# Designing a minibinder against Janthinobacterium FliT

The surface this binder covers is a long, mostly helical face of the flagellar protein FliT from Janthinobacterium, where hydrophobic patches lie among charged side chains. The starting design, a 93-residue minibinder, lays its first two helices along it.

Target sequence: MNSNDVLSMYENIAGLTNQMVVAARSEDWESLDALEHQCASAASATQVGTVPALSGSSRMRKLELIKQILANDRAICNITEPWMAQLSRAMPAPRAHR

Starting binder: EEEEEEEEEELEEEIIARMLRILRRFLRIARRIEKEQPPSEPVKEYLRRFRALLKAHMTISGISLESPERREIFKKLFKEFEEEIEELEEEEE

The predicted pose of the binder on its target:
Amino acid sequence: MNSNDVLSMYENIAGLTNQMVVAARSEDWESLDALEHQCASAASATQVGTVPALSGSSRMRKLELIKQILANDRAICNITEPWMAQLSRAMPAPRAHR
Amino acid sequence: EEEEEEEEEELEEEIIARMLRILRRFLRIARRIEKEQPPSEPVKEYLRRFRALLKAHMTISGISLESPERREIFKKLFKEFEEEIEELEEEEE
């Protein structure tokens, strides 16, 4: 995998995470699951442990893409937090165990 | 170049901290569900949605990590998450 392949991978993943945010906001859980699988598949080359180090402008580009991806992750976290709160209210609290 | 390395390190630390916070919250919830057996239908629906959301977080976080050491931490956390989900799904059968 060369430097251009790495950048293309991050570009693709950034686009996928944009779509994941849309799917999560639309409560389209089937699409979200499919997008996660595509994202994991696209990233599988980085998990082989032979990803070339980037330098110069390529490294800066990668950092910009990672920041975009993290912004999408933050949007997904904001959707997750209400679900965790709802679950906590729906479950028996320690008091409810009585 | 040294500034870039510091910025990248701070970014990866933030990723790990966020993943740990979310995973700890999930594990607390999973253990509460185990006490409730069997889970109610609203809880089961929440688990399906949370599974999808949490998988997305773990995948995105793992992709964003460059450090091999940090990638290993992510792999262990992801495996723990999948094991907890499998245990909860087995109870549905």
């Amino acid at each position: 995998m060369n430097s251009n392949d790495v950048l293309s991978m991050y570009e693709n993943i950034a686009g996928l995470t944009n779509q994941m945010v849309v799917a999560a906001r639309s409560e389209d859980w089937e699409s979200l699951d499919a997008l996660e699988h595509q994202c994991a598949s696209a990233a599988s080359a980085t998990q082989v442990g032979t990803v070339p180090a980037l330098s110069g402008s390529s490294r800066m580009r990668k950092l910009e893409l990672i920041k975009q991806i993290l912004a999408n992750d933050r949007a997904i976290c904001n959707i997750t937090e209400p679900w965790m709160a709802q679950l906590s209210r729906a479950m028996p609290a320690p008091r409810a165990h009585r | 170049e040294e500034e870039e390395e510091e910025e990248e390190e701070e970014l990866e630390e933030e990723i790990i901290a966020r993943m740990l916070r979310i995973l700890r919250r999930f594990l607390r919830i999973a253990r509460r569900i185990e006490k409730e057996q069997p889970p109610s239908e609203p809880v089961k629906e929440y688990l399906r949605r949370f599974r999808a959301l949490l998988k997305a977080h773990m995948t995105i976080s793992g992709i964003s990590l460059e450090s091999p050491e940090r990638r290993e931490i992510f792999k262990k956390l992801f495996k723990e998450f999948e094991e907890e989900i499998e245990e909860l799904e087995e109870e549905e059968e």

Every structure here is a model, and computation rather than experiment decides whether an edit strengthens, weakens or maintains binding. Each mutant is built on and compared with the best design so far, called the baseline. Edited residues belong to the binder, and the residues they touch belong to the target.

Mutant 1. In Leu11→Ile + Tyr46→Arg + Ala52→Lys, the old leucine touches target Lys67 and Leu70, the tyrosine Trp83, Met84 and Leu87, and the alanine Leu32. The mutant outperforms the start in silico and becomes the baseline. Ile11 contacts Ile66 and Leu70, Arg46 keeps Trp83 and Leu87, and Lys52 reaches Trp29. Long, positive side chains may suit these tryptophans, though no edit is isolated.

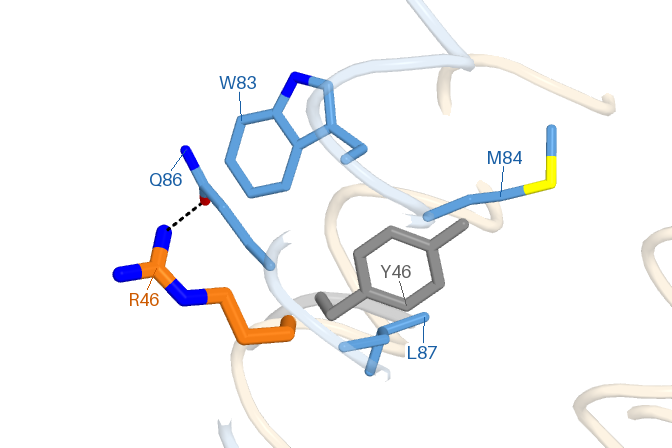
Tyr46→Arg near Trp83 and Leu87, with the old side chain gray, the new one orange and target residues blue. Throughout, dashed lines are the polar contacts of just the one model drawn; some don't hold up in repeat predictions, and the text doesn't count them.

Mutant 2. Arg32→Glu + Val43→Leu + Glu66→Ser replaces an arginine against target Met91, a valine against Leu87 and Ala90, and a loop glutamate paired with Lys62. It ranks lower. Glu32 only grazes Met91, Leu43 keeps just Leu87, and Ser66 has no lasting partner, so lost packing and the lost salt bridge may both matter.

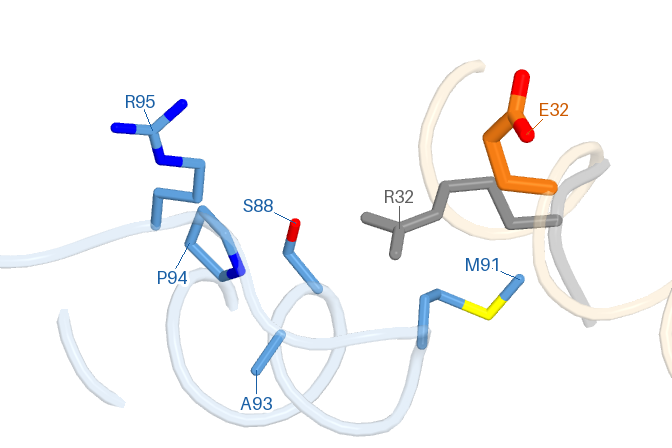
Arg32→Glu near target Ser88, Met91 and Pro94.

Mutant 3. Glu7→Trp + Phe50→Tyr + Glu66→Met alters a glutamate with no stable contact, a phenylalanine on target Thr80 and Met84, and the partner of Lys62. The modelled interaction gets weaker. Yet Trp7 reaches Leu63 and Lys67, Tyr50 hydrogen-bonds to the backbone of Trp83 and Met84, and Met66 touches Ile66. These gains perhaps fail to repay the salt bridge.

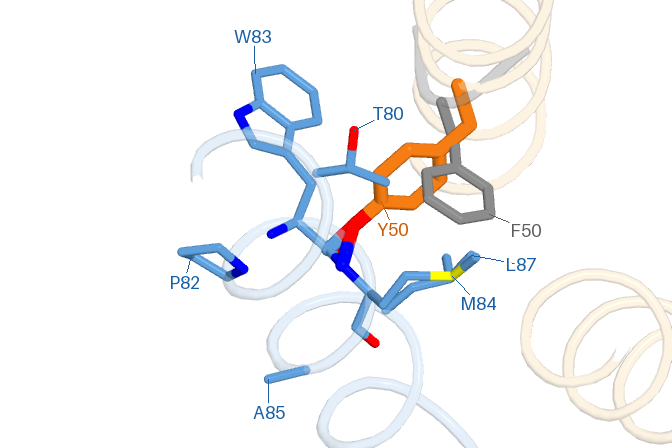
Phe50→Tyr near target Thr80, Trp83 and Met84.

Mutant 4. Ile11→Thr + Ile22→Met + Lys55→Tyr changes residues resting on target Ile66 and Leu70, on Cys77, and on Glu36, respectively. It underperforms badly in silico. The binder cannot be placed reliably, so contacts cannot explain the drop.

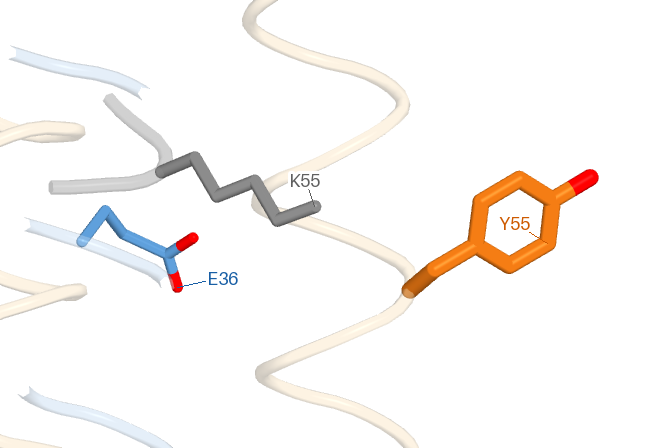
Lys55→Tyr near target Glu36, with the mutant superimposed on the earlier design's pose.

Mutant 5. In Ile15→Val + Ser64→Ile, the old isoleucine lies on target Leu70, while the serine just brushes Ile69 and Leu70. This mutant ranks far higher and becomes the baseline. Ile64 packs against both residues as Val15 draws back; binder Glu14 also gains Leu70, and binder Arg21 pairs with Glu81. Better filling of a hydrophobic patch is the likely reason, although the edits are not separated.

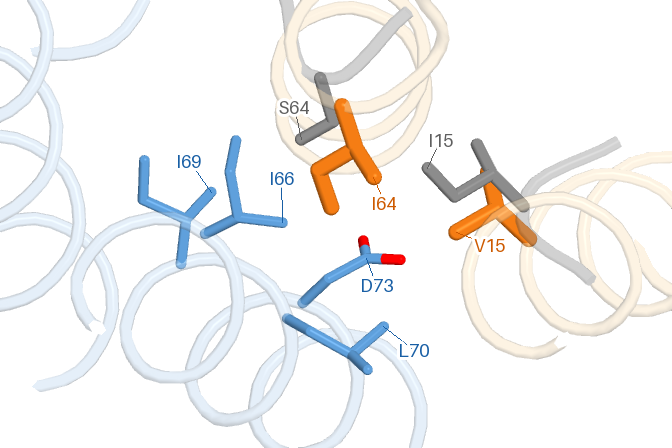
Ser64→Ile and Ile15→Val near target Ile66, Ile69 and Leu70.

Mutant 6. Leu53→Gln + Ile63→Val + Leu88→Val changes a leucine nestled among target Trp29, Leu32, Ile79, Thr80 and Trp83, an isoleucine on Ile13 and Ala43, and a leucine without steady target contact. It is inferior by the score. Val63 touches Tyr10 and Ile13, and Val88 stays clear. Gln53 hydrogen-bonds to Thr80 but loses Leu32 and Ile79, suggesting that its amide suits this greasy pocket poorly.

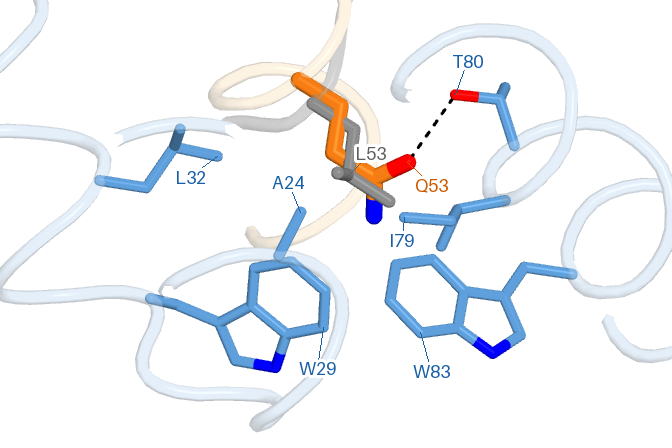
Leu53→Gln among target Trp29, Leu32, Ile79 and Trp83.

Mutant 7. Arg25→Glu + Leu53→Gln combines the same pocket edit with replacement of an arginine lying on target Met84. It ranks below the baseline. Glu25 still touches Met84, whereas Gln53 again loses Leu32 and Ile79, which strengthens the suspicion against glutamine.

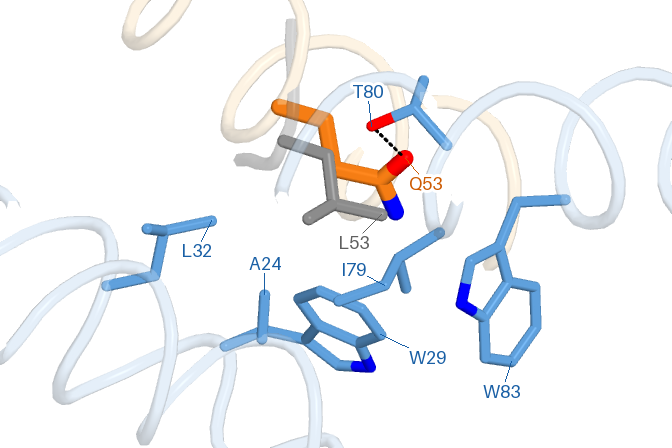
Leu53→Gln near target Leu32, Ile79 and Thr80.

Mutant 8. With Val43→Ala + Arg49→Glu, the outgoing valine touches target Ala90 and the arginine lies against Trp29 and Trp83. The modelled interaction weakens. Ala43 loses contact, while Glu49 keeps both tryptophans and hydrogen-bonds to Trp29. Reduced packing or a negative charge beside aromatic rings could be responsible; binder Arg21 also loses its salt bridge.

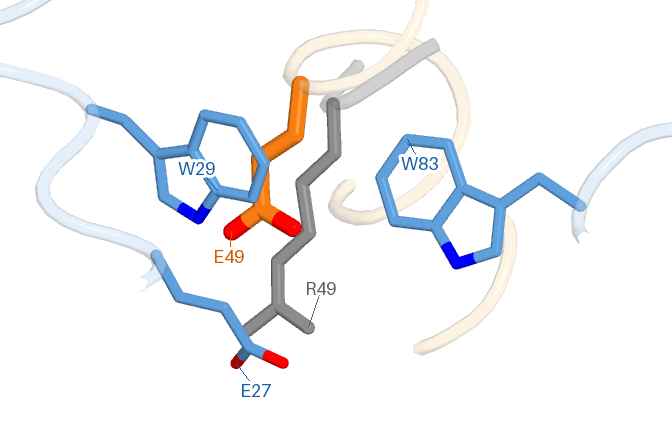
Arg49→Glu near target Glu27, Trp29 and Trp83.

Mutant 9. Ile11→Leu + Arg25→Glu + Glu66→Leu replaces the isoleucine on target Ile66 and Leu70, the arginine on Met84, and the glutamate now bonded to both Tyr10 and Lys62. It underperforms in silico. Leu11 shifts to Lys67, Glu25 keeps Met84, and Leu66 merely skims Lys62 and Ile66. Losing the loop's polar bonds is a plausible cost.

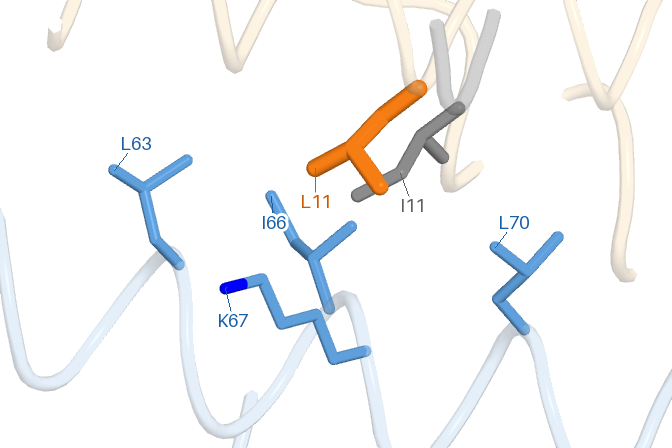
Ile11→Leu near target Ile66, Lys67 and Leu70.

Mutant 10. Ile11→Ala + Arg46→Lys + Phe50→Leu shrinks side chains touching target Ile66 and Leu70, Trp83, and the Thr80, Trp83 and Met84 patch, respectively. The ranking is about level, and the baseline stays. Ala11 hardly reaches its partners and Leu50 keeps only Met84, while Lys46 adds Leu87 and a hydrogen bond to Gln86. Either the lost bulk matters little or gains offset it.

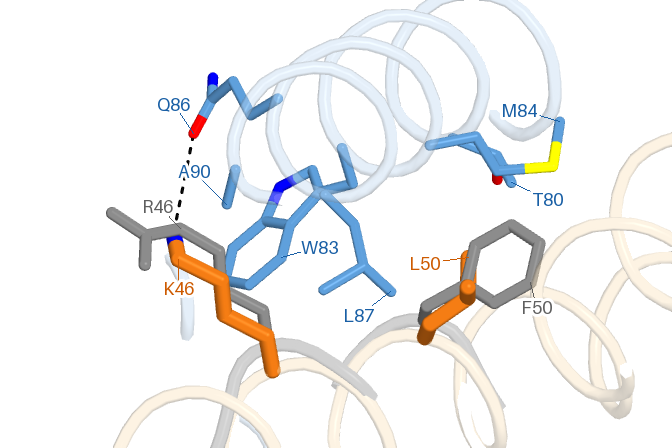
Arg46→Lys and Phe50→Leu near target Trp83, Met84, Gln86 and Leu87.

Mutant 11. In Glu8→Tyr + Glu14→Leu + Ile60→Val, the glutamates pair with target Arg59 and Arg74, respectively, and the isoleucine touches Thr17, Met20 and Asp73. The mutant performs comparably in silico and is not kept. Tyr8 contacts Leu63 and Ile66, Leu14 sits on Leu70, and Val60 preserves its partners. The packing, with binder Glu5 taking over Arg59, may compensate for the lost pairs.

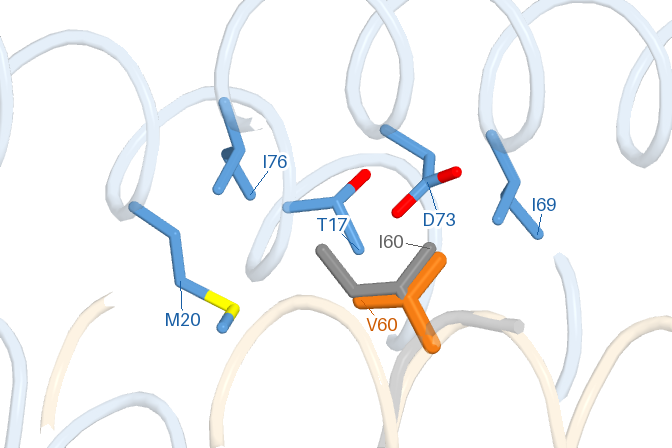
Ile60→Val near target Thr17, Met20 and Asp73.

Mutant 12. Arg32→Ala + Ile33→Val + Ala56→Ile trims the residues on target Met91 and enlarges an alanine that grazes Met20, Leu32 and Glu36. It ranks lower. Val33 holds Met91, Ala32 nearly lets go, and Ile56 packs against the alanine's neighbors. Binder Arg18 and Ile22 lose Cys77, so the added bulk may displace the first helix.

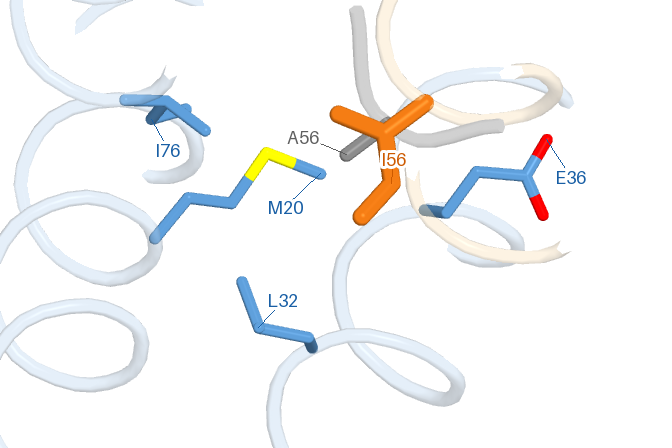
Ala56→Ile near target Met20, Leu32 and Glu36.

Mutant 13. Arg49→Leu + Leu53→Asp + Glu66→Asp changes the arginine on target Trp29 and Trp83, the pocket leucine, and the glutamate bonded to Tyr10 and Lys62. The result is inferior by the score. Leu49 keeps the tryptophans and Asp66 keeps Lys62, though not Tyr10. Asp53 retains only Thr80, and a charge in this hydrophobic pocket is probably costly.

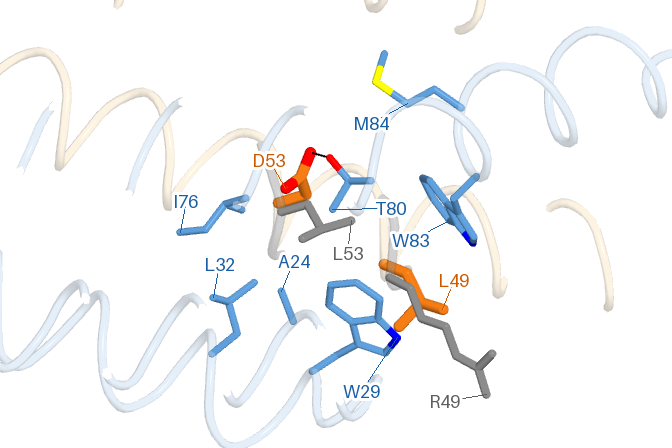
Leu53→Asp and Arg49→Leu near target Trp29, Leu32, Thr80 and Trp83.

Mutant 14. In Glu5→Ser + Glu14→Ser + Val15→Ser, Glu5 and Val15 lightly touch target Arg59 and Leu70, respectively, while Glu14 rests on Leu70 and pairs with Arg74. The modelled interaction gets much weaker. The serines make only glancing contacts. Uncovering Leu70 and losing the salt bridge may explain this, along with serine's poor helix propensity.

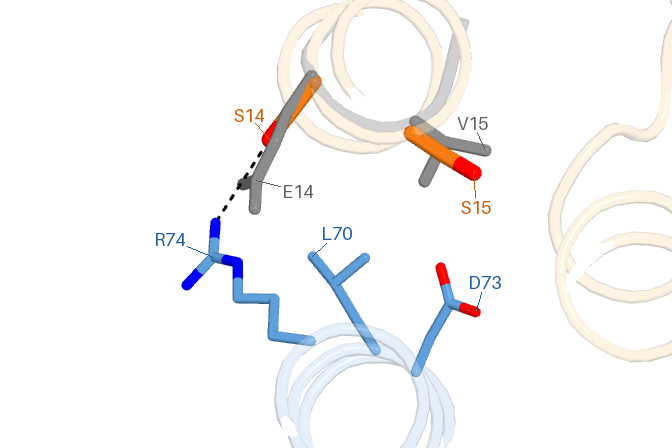
Glu14→Ser and Val15→Ser near target Leu70, Asp73 and Arg74.

Mutant 15. Arg25→Glu + Phe50→Leu + Ile63→Val replaces the arginine on target Met84, the phenylalanine on Thr80, Trp83 and Met84, and the isoleucine on Ile13 and Ala43. It is superior by the score and becomes the baseline. Glu25 and Leu50 touch Met84, and Val63 contacts Tyr10 and Ile13. Binder Val43, Leu54 and Arg71 gain Leu87, Thr80 and Gln47, respectively, so smaller side chains may let the helices settle closer. Each edit has appeared in an unretained mutant, showing how hard combinations are to interpret.

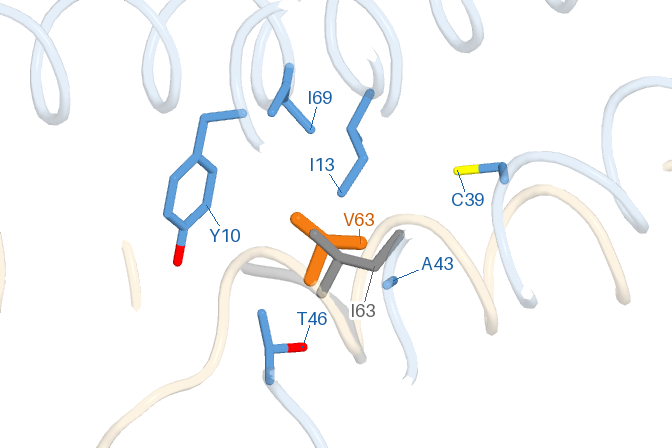
Ile63→Val near target Tyr10, Ile13 and Ala43.

Mutant 16. Arg49→Asn + Phe78→Trp alters the arginine against target Trp29 and Trp83 and a third-helix phenylalanine with no regular target contact. The modelled interaction is essentially unchanged, and the baseline stands. Asn49 keeps both tryptophans and Trp78 stays off the interface, suggesting that position 49 needs no positive charge.

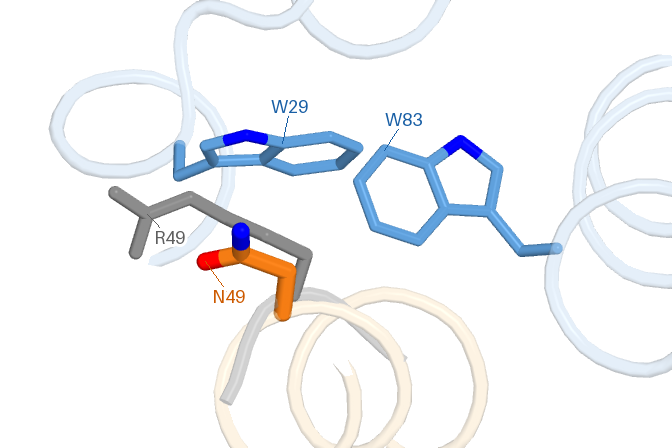
Arg49→Asn near target Trp29 and Trp83.

The best design is mutant 15, which also carries the edits of mutants 1 and 5. It ranks far above the start, with a confidently predicted interface.

Final binder: EEEEEEEEEEIEEEVIARMLRILREFLRIARRIEKEQPPSEPVKERLRRLRKLLKAHMTISGVILESPERREIFKKLFKEFEEEIEELEEEEE

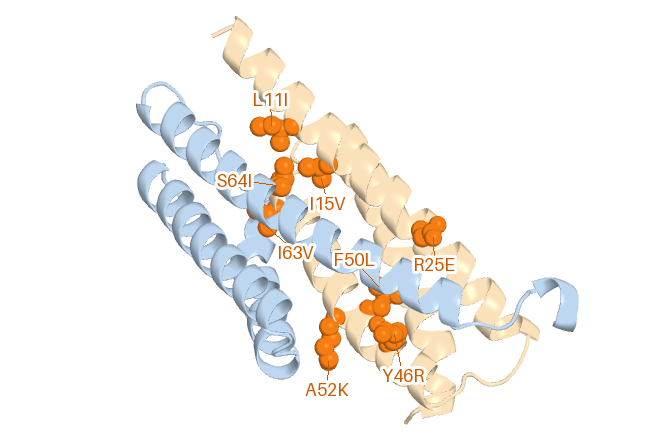
The final complex, with the target pale blue, the binder pale orange and side chains differing from the start as orange spheres.

The predictions favor hydrophobic side chains on FliT's nonpolar patches: binder Ile64 on target Ile69 and Leu70, Leu53 among Trp29, Ile79 and Trp83, Leu50 on Met84, and Val63 on Tyr10 and Ile13. Around these, they favor binder Glu66 bonding to Tyr10 and Lys62, Arg32 reaching Met91, and a long, positive residue at position 46 along Trp83. Binder position 14 should cover Leu70, with glutamate or leucine. The predictions argue against polar residues at binder position 53, serines at 14 and 15 together, and replacing Glu66, and more tentatively against bulk at 56. Because every edit comes in combination, these preferences remain inferences.